# Editing a minibinder against a CheW-like protein

The starting design was an 89-residue minibinder that laid three strands and a loop against its target, a CheW-like domain-containing protein from Bacillota. All structures here, and every rise or fall in binding, were predicted by computation and never confirmed by experiment.

Target sequence: MSVQLVVFALDEKEYGVDVSAVNGILRSKKFSIQPIPGAPKILEGIINLRGQVNYIFNLRTKFGLAKKELSDESKFIMLNAHESTTGCIVDEVTDIVKLEESDMQPSPAFVCGDKTNYIKGIGKIGERMVVILNPEVMLSIEEYETIGNPAGG

Starting binder: GYGIATYEDPNVKIIAEYVKETNTVDIVFERIVDGVIQTFTATVDLDKSPDGPDAVLVVKRPHFSIALDVKPDENGEISLEIMKHIDNQ

Binder V56 paired its backbone with target I25, joining the proteins strand to strand. Binder V58, A67 and I86 gathered around target I96, while S65 and N88 hydrogen-bonded to target Q4. The binder's acidic D51, D54 and D69 met a basic patch formed by target R27 and K30.

Each step below was applied to the best design so far, called the parent, and compared with it.

## Step 1: A67L and V70E

Binder A67 rested against target I96, and binder V70 made a backbone hydrogen bond to target R27. This step enlarged the first and made the second acidic. Computed binding went down sharply, and the starting design remained the parent.

The variant could not be placed reliably on the target, so its contacts are unknown. Side chains alternate direction along a strand, and position 70 may face the binder's interior, where a charge would be costly. The step did not separate the two edits.

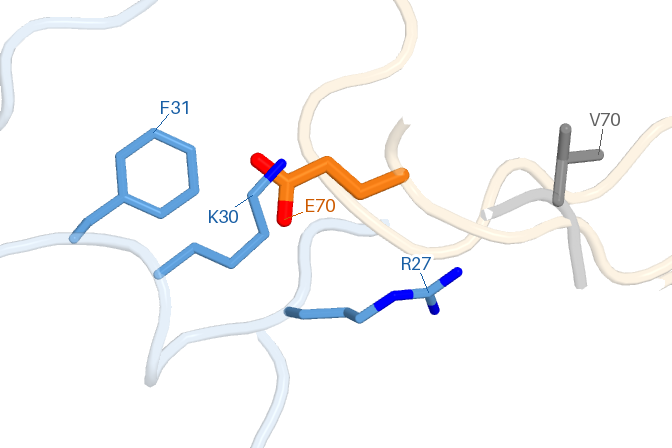
V70E overlaid on the parent's pose near target R27, K30 and F31, with the old side chain gray, the new one orange and target residues blue. Throughout, dashed lines are the polar contacts of just the one model drawn; the text follows the consensus of the predictions, so the two can differ.

## Step 2: K84R and I86W

Binder K84, which lay against target D95, became arginine. Binder I86, which touched target I96, V97 and K98, became tryptophan. The pair was predicted to weaken binding and was dropped.

No dependable model of the complex emerged. Arginine preserves the positive charge, so the bulky tryptophan seems the likelier problem, although neither edit was tried alone.

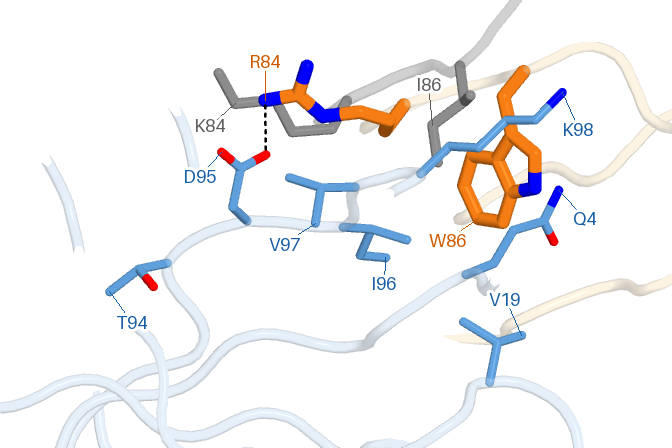
I86W and K84R beside target Q4, V19 and the stretch from T94 to K98.

## Step 3: V56I

Binder V56 met target I25 through both backbone and side chain, and isoleucine lengthened it by one carbon. The edit was predicted to strengthen binding greatly, and this variant became the parent.

I56 kept both interactions and also reached target K75. Elsewhere, binder P50 gained contact with target L26 and binder K84 formed a salt bridge with target D95, while binder V58 lost target V6. Isoleucine probably filled spare room while retaining the branching near the backbone that suits a strand.

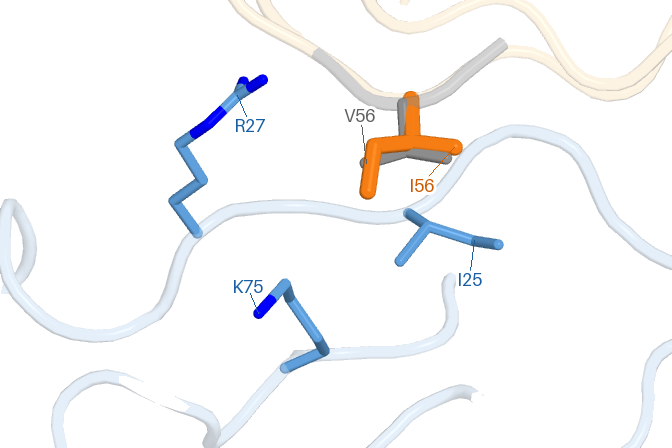
V56I among target I25, R27 and K75.

## Step 4: D51G and D69K

Binder D51 formed a salt bridge with target K30 and touched target L49, while binder D69 paired with target R27. Removing the first side chain and reversing the charge of the second was predicted to destabilize the complex severely. Neither edit was kept.

The binder's position became uncertain. Lysine at 69 would be expected to repel target R27, and glycine may have loosened the loop while offering nothing in place of the aspartate's contacts.

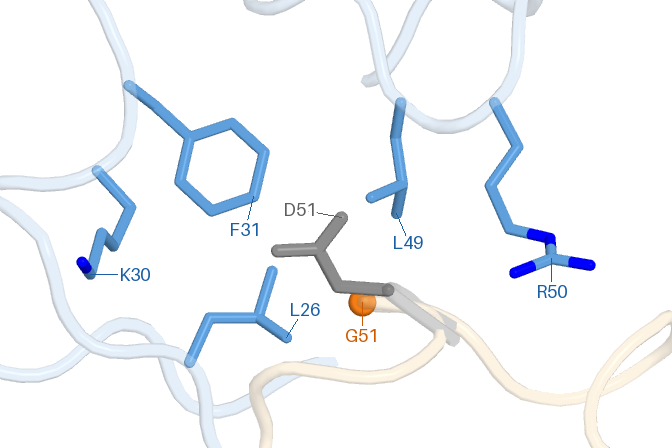
D51G near target L26, K30, F31, L49 and R50.

## Step 5: D47H and G52N

Both edits fell in a binder loop beside target R50, which took a backbone hydrogen bond from D47 and was only grazed by G52. Computed binding went down, leaving the parent in place.

Binder H47 leaned on target R50 without that hydrogen bond, and N52 found no lasting partner. Binder S49 also lost its bond to R50, and binder P50 left target N23 and G24. The loop may have changed shape, perhaps because it relied on glycine's flexibility.

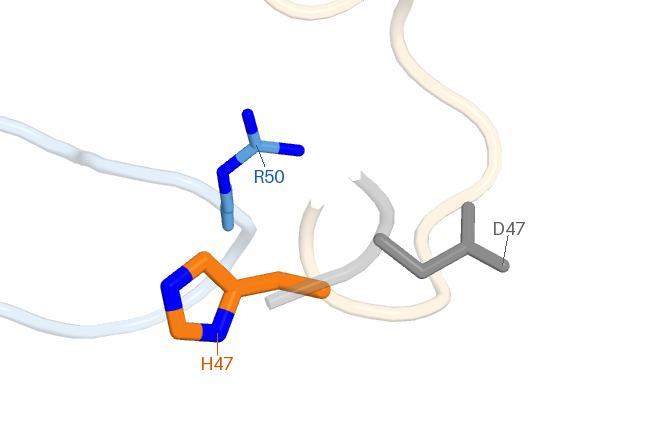
D47H next to target R50.

## Step 6: D54P and I56E

Binder D54, salt-bridged to target R27 and K30, became proline. Binder I56, seated against target I25 and K75, became glutamate. Together they were predicted to diminish binding greatly and were discarded.

There was no trustworthy arrangement to inspect, but both edits have plausible costs. Proline removes a charge and constrains the backbone just before the pairing strand, while glutamate puts a charge against nonpolar target I25.

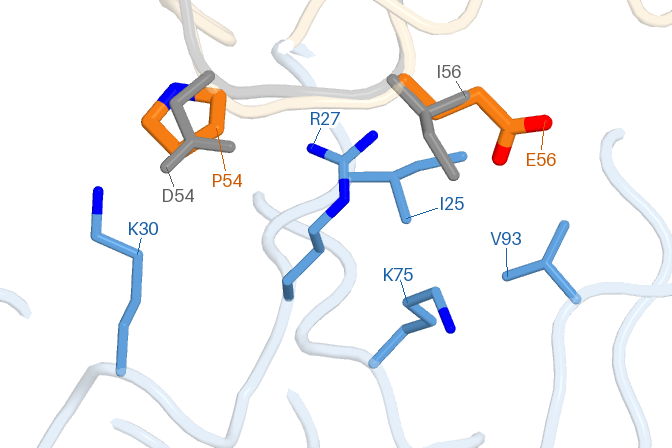
I56E and D54P overlaid on the parent's pose, with target I25, R27, K30, K75 and V93.

## Step 7: K84Q

In the parent, binder K84 made a salt bridge with target D95 and touched target I96. With neutral glutamine there, computed binding stayed about the same, and the parent was retained.

Q84 hydrogen-bonded to target D95 and still touched I96. The positive charge therefore seemed dispensable, at least when a polar side chain could reach the same partners.

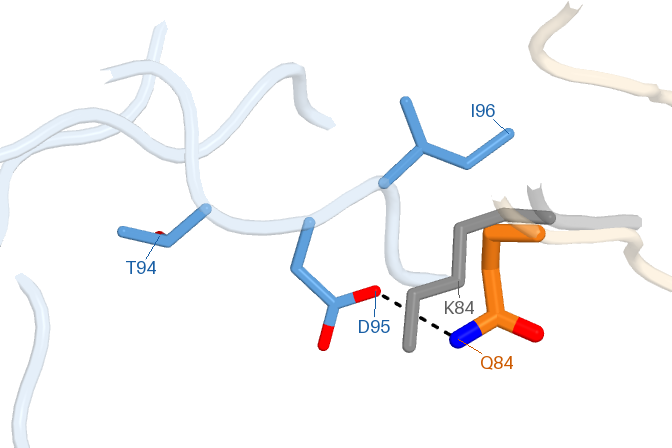
K84Q alongside target T94, D95 and I96.

## Step 8: I56Y and A67I

This step added bulk at binder I56, which contacted target I25 and K75, and at binder A67, which contacted target I96. Computed binding fell steeply, so both edits were set aside.

The new residues kept those partners, and the backbone pairing survived. However, binder V58 traded target V19 for V6 and I25, and binder P50 lost target G24 and L26. Two larger side chains on neighboring strands may have crowded the interface, though their shares of the loss are unknown.

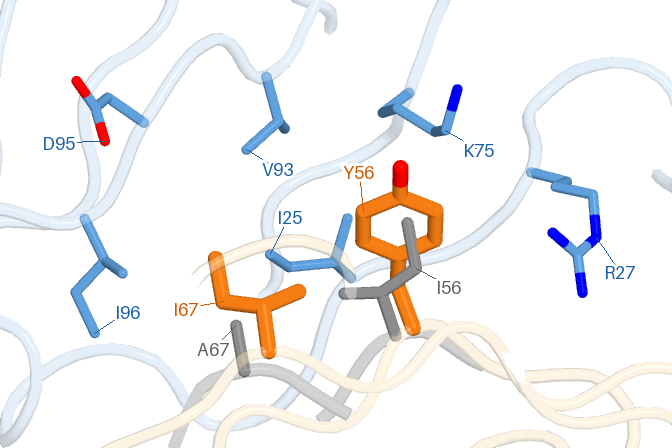
I56Y and A67I with target I25, R27, K75, V93, D95 and I96.

## Step 9: V58Y

Binder V58 nestled against the nonpolar target residues V19 and I96. Replacing it with tyrosine was predicted to weaken binding substantially, and valine stayed.

Y58 kept both contacts and added a hydrogen bond to target Q4. Meanwhile, binder K60 lost target V19, and binder P50 lost target G24 and L26. The ring was probably too large for the site, at a cost that the hydrogen bond could not repay.

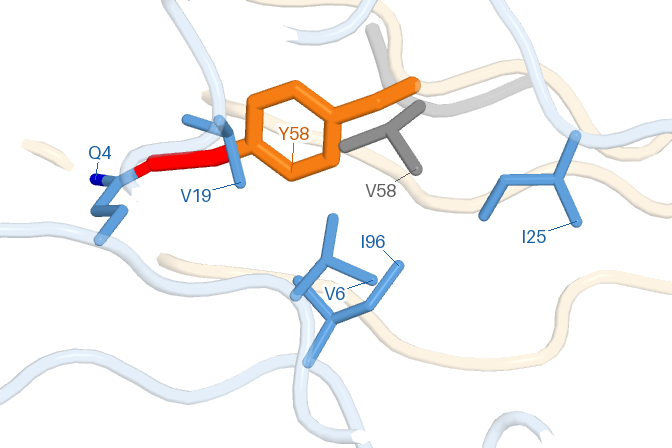
V58Y surrounded by target Q4, V6, V19, I25 and I96.

## Step 10: I56W

Tryptophan replaced binder I56 in its seat against target I25 and K75. The edit was predicted to destabilize the complex and was not carried forward.

W56 preserved the backbone pairing and both side-chain contacts, and it extended to target V93, although binder P50 lost target L26. The contacts alone do not explain the decline. A compact, branched side chain may simply fit this strand junction better than a broad ring.

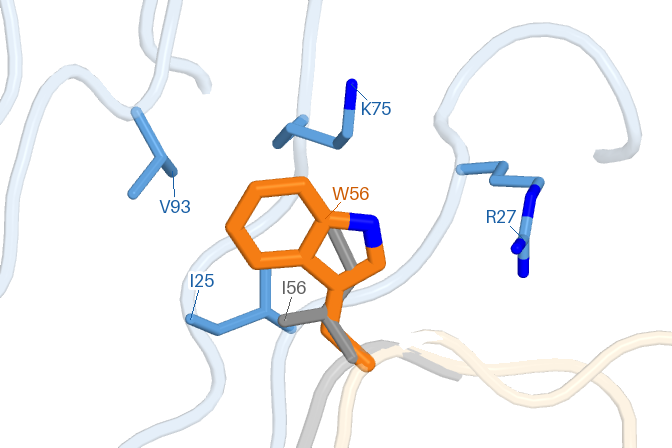
I56W beside target I25, R27, K75 and V93.

## Step 11: I66N

Binder I66, in the middle of a strand, only brushed target I96. When it became polar asparagine, computed binding went down heavily, and the edit was rejected.

N66 had equally little contact, but the whole binder shifted. It gained backbone hydrogen bonds to target R27 and K30, while its P50 lost target N23, G24 and L26. I66 likely supports the binder's own core, holding the interface in shape from behind.

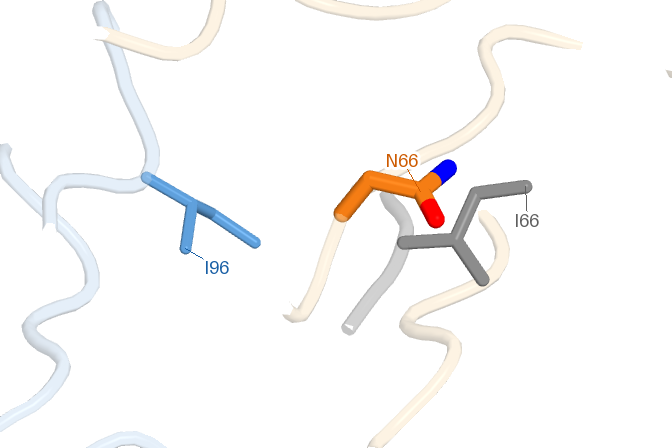
I66N near target I96.

## Step 12: D51L and K71E

Binder D51, which paired with target K30 and touched target L49, became leucine. Binder K71, which lay against target R27, became glutamate. The combination was predicted to boost binding, and both edits joined V56I in the parent.

L51 settled against target N23, G24, L26, L49 and M78. E71 stayed against target R27 and formed a salt bridge with K30. Binder P50 gave up target G24 and L26, and binder V58 lost target I96. The edits may have complemented each other, with leucine covering a largely nonpolar patch while glutamate took over the pairing with target K30. Neither was tested separately.

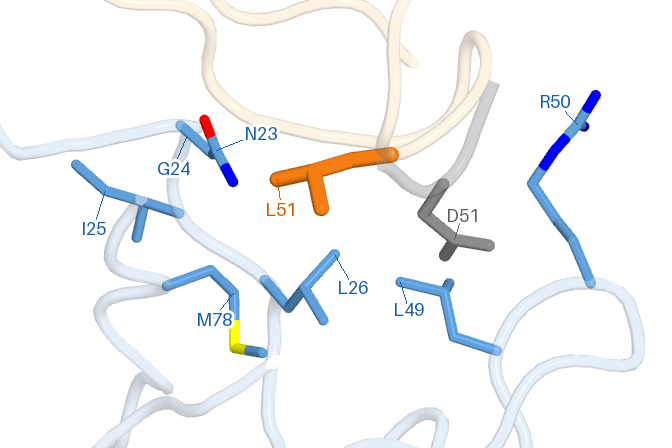
D51L with target N23 through L26, L49, R50 and M78.

## Step 13: A67L and P72V

Binder A67 touched target I96, whereas binder P72, further along the same strand, had no consistent target contact. Changing them to leucine and valine was predicted to stabilize the complex, and this variant became the parent.

L67 remained on target I96, V72 made a backbone hydrogen bond to target K30, and binder V58 gained target V22. Removing proline may have freed the backbone to bond, and leucine may have improved packing, but the credit cannot be divided. The result also points toward V70E as the trouble in step 1, although the parent differed then.

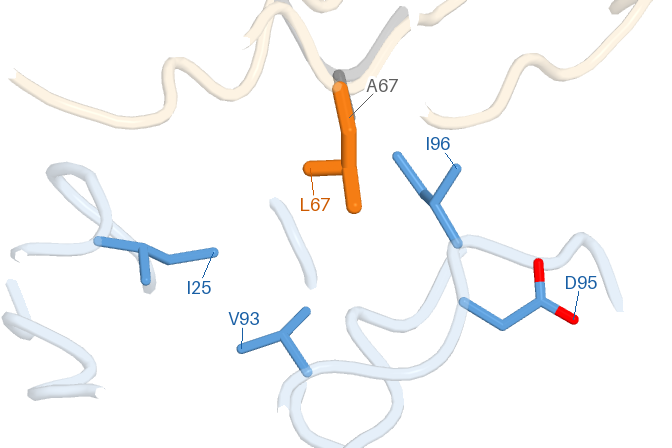
A67L facing target I25, V93, D95 and I96.

## Step 14: D54E and A55E

Binder D54 bridged target R27 and K30, and binder A55 made only glancing contact with target I25, L26 and R27. Turning both into glutamate was predicted to diminish binding sharply, so the parent stood.

E54 kept only the salt bridge to target K30, and E55 made no substantial contact. Binder V70 lost its backbone bond to target R27, though binder E71 gained a salt bridge there. Aspartate's shorter reach may suit position 54, or a new charge at 55 may have disturbed the strand.

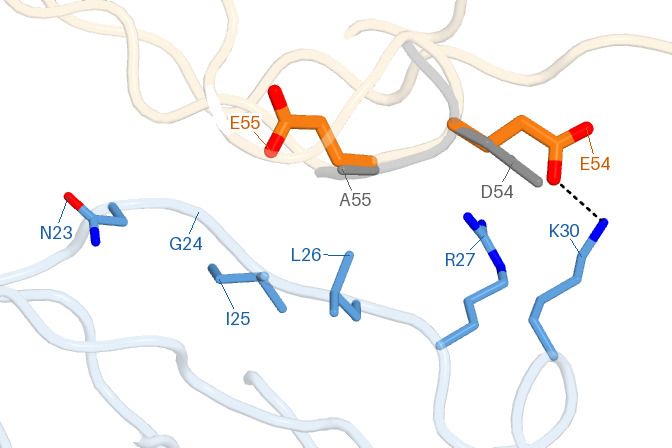
D54E and A55E along target N23 through R27 and K30.

## Step 15: K20E

Binder K20 sat in a loop with no persistent contact with the target. Reversing its charge left computed binding essentially unchanged, and the edit was not adopted.

E20 found no partner either, probably because it lay too far from the interface to matter.

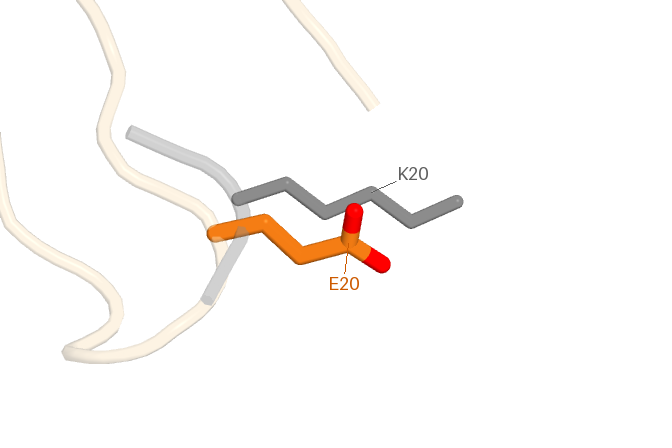
K20E, with no target residue close enough to be drawn.

## The resulting design

The best design came from step 13 and carried D51L, V56I, A67L, K71E and P72V. It was predicted to bind far more strongly than the starting design, and its interface was modelled with confidence.

Final binder: GYGIATYEDPNVKIIAEYVKETNTVDIVFERIVDGVIQTFTATVDLDKSPLGPDAILVVKRPHFSILLDVEVDENGEISLEIMKHIDNQ

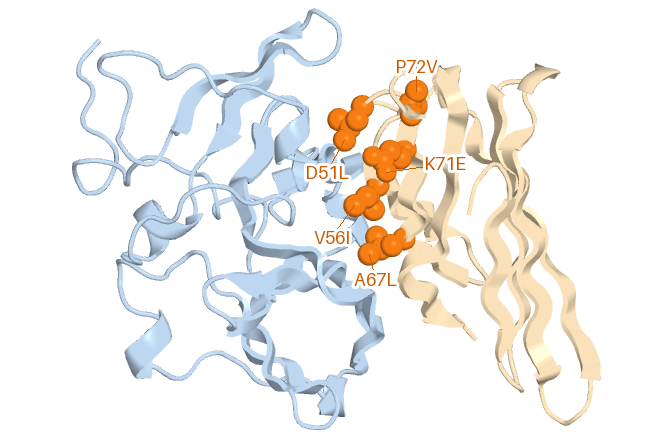
The final complex, with the target pale blue, the binder pale orange and the side chains that differ from the start shown as orange spheres.

## What this target wants from a binder

The predictions favor a binder strand paired with target I25 and lined with modest hydrophobic side chains. Isoleucine at binder position 56 gave the only gain traced to a single edit, and valine suited 58. Leucine at 67 and isoleucine at 86 covered target I96, while leucine at 51 reached the patch around target L26, L49 and M78.

Around target R27 and K30, the predictions favor acidic partners: binder D54, D69 and E71, supported by backbone hydrogen bonds from V70 and V72. Binder position 84 accepted lysine or glutamine. Binder S65 and N88 supplied hydrogen bonds to target Q4, but were never varied.

The predictions argue against aromatic rings at binder positions 56 and 58, and against a polar replacement for I66. With less certainty, because the edits came in pairs, they also disfavor tryptophan at 86, lysine at 69, glutamate at 55, 56 or 70, and replacing D54 or the loop residues D47 and G52.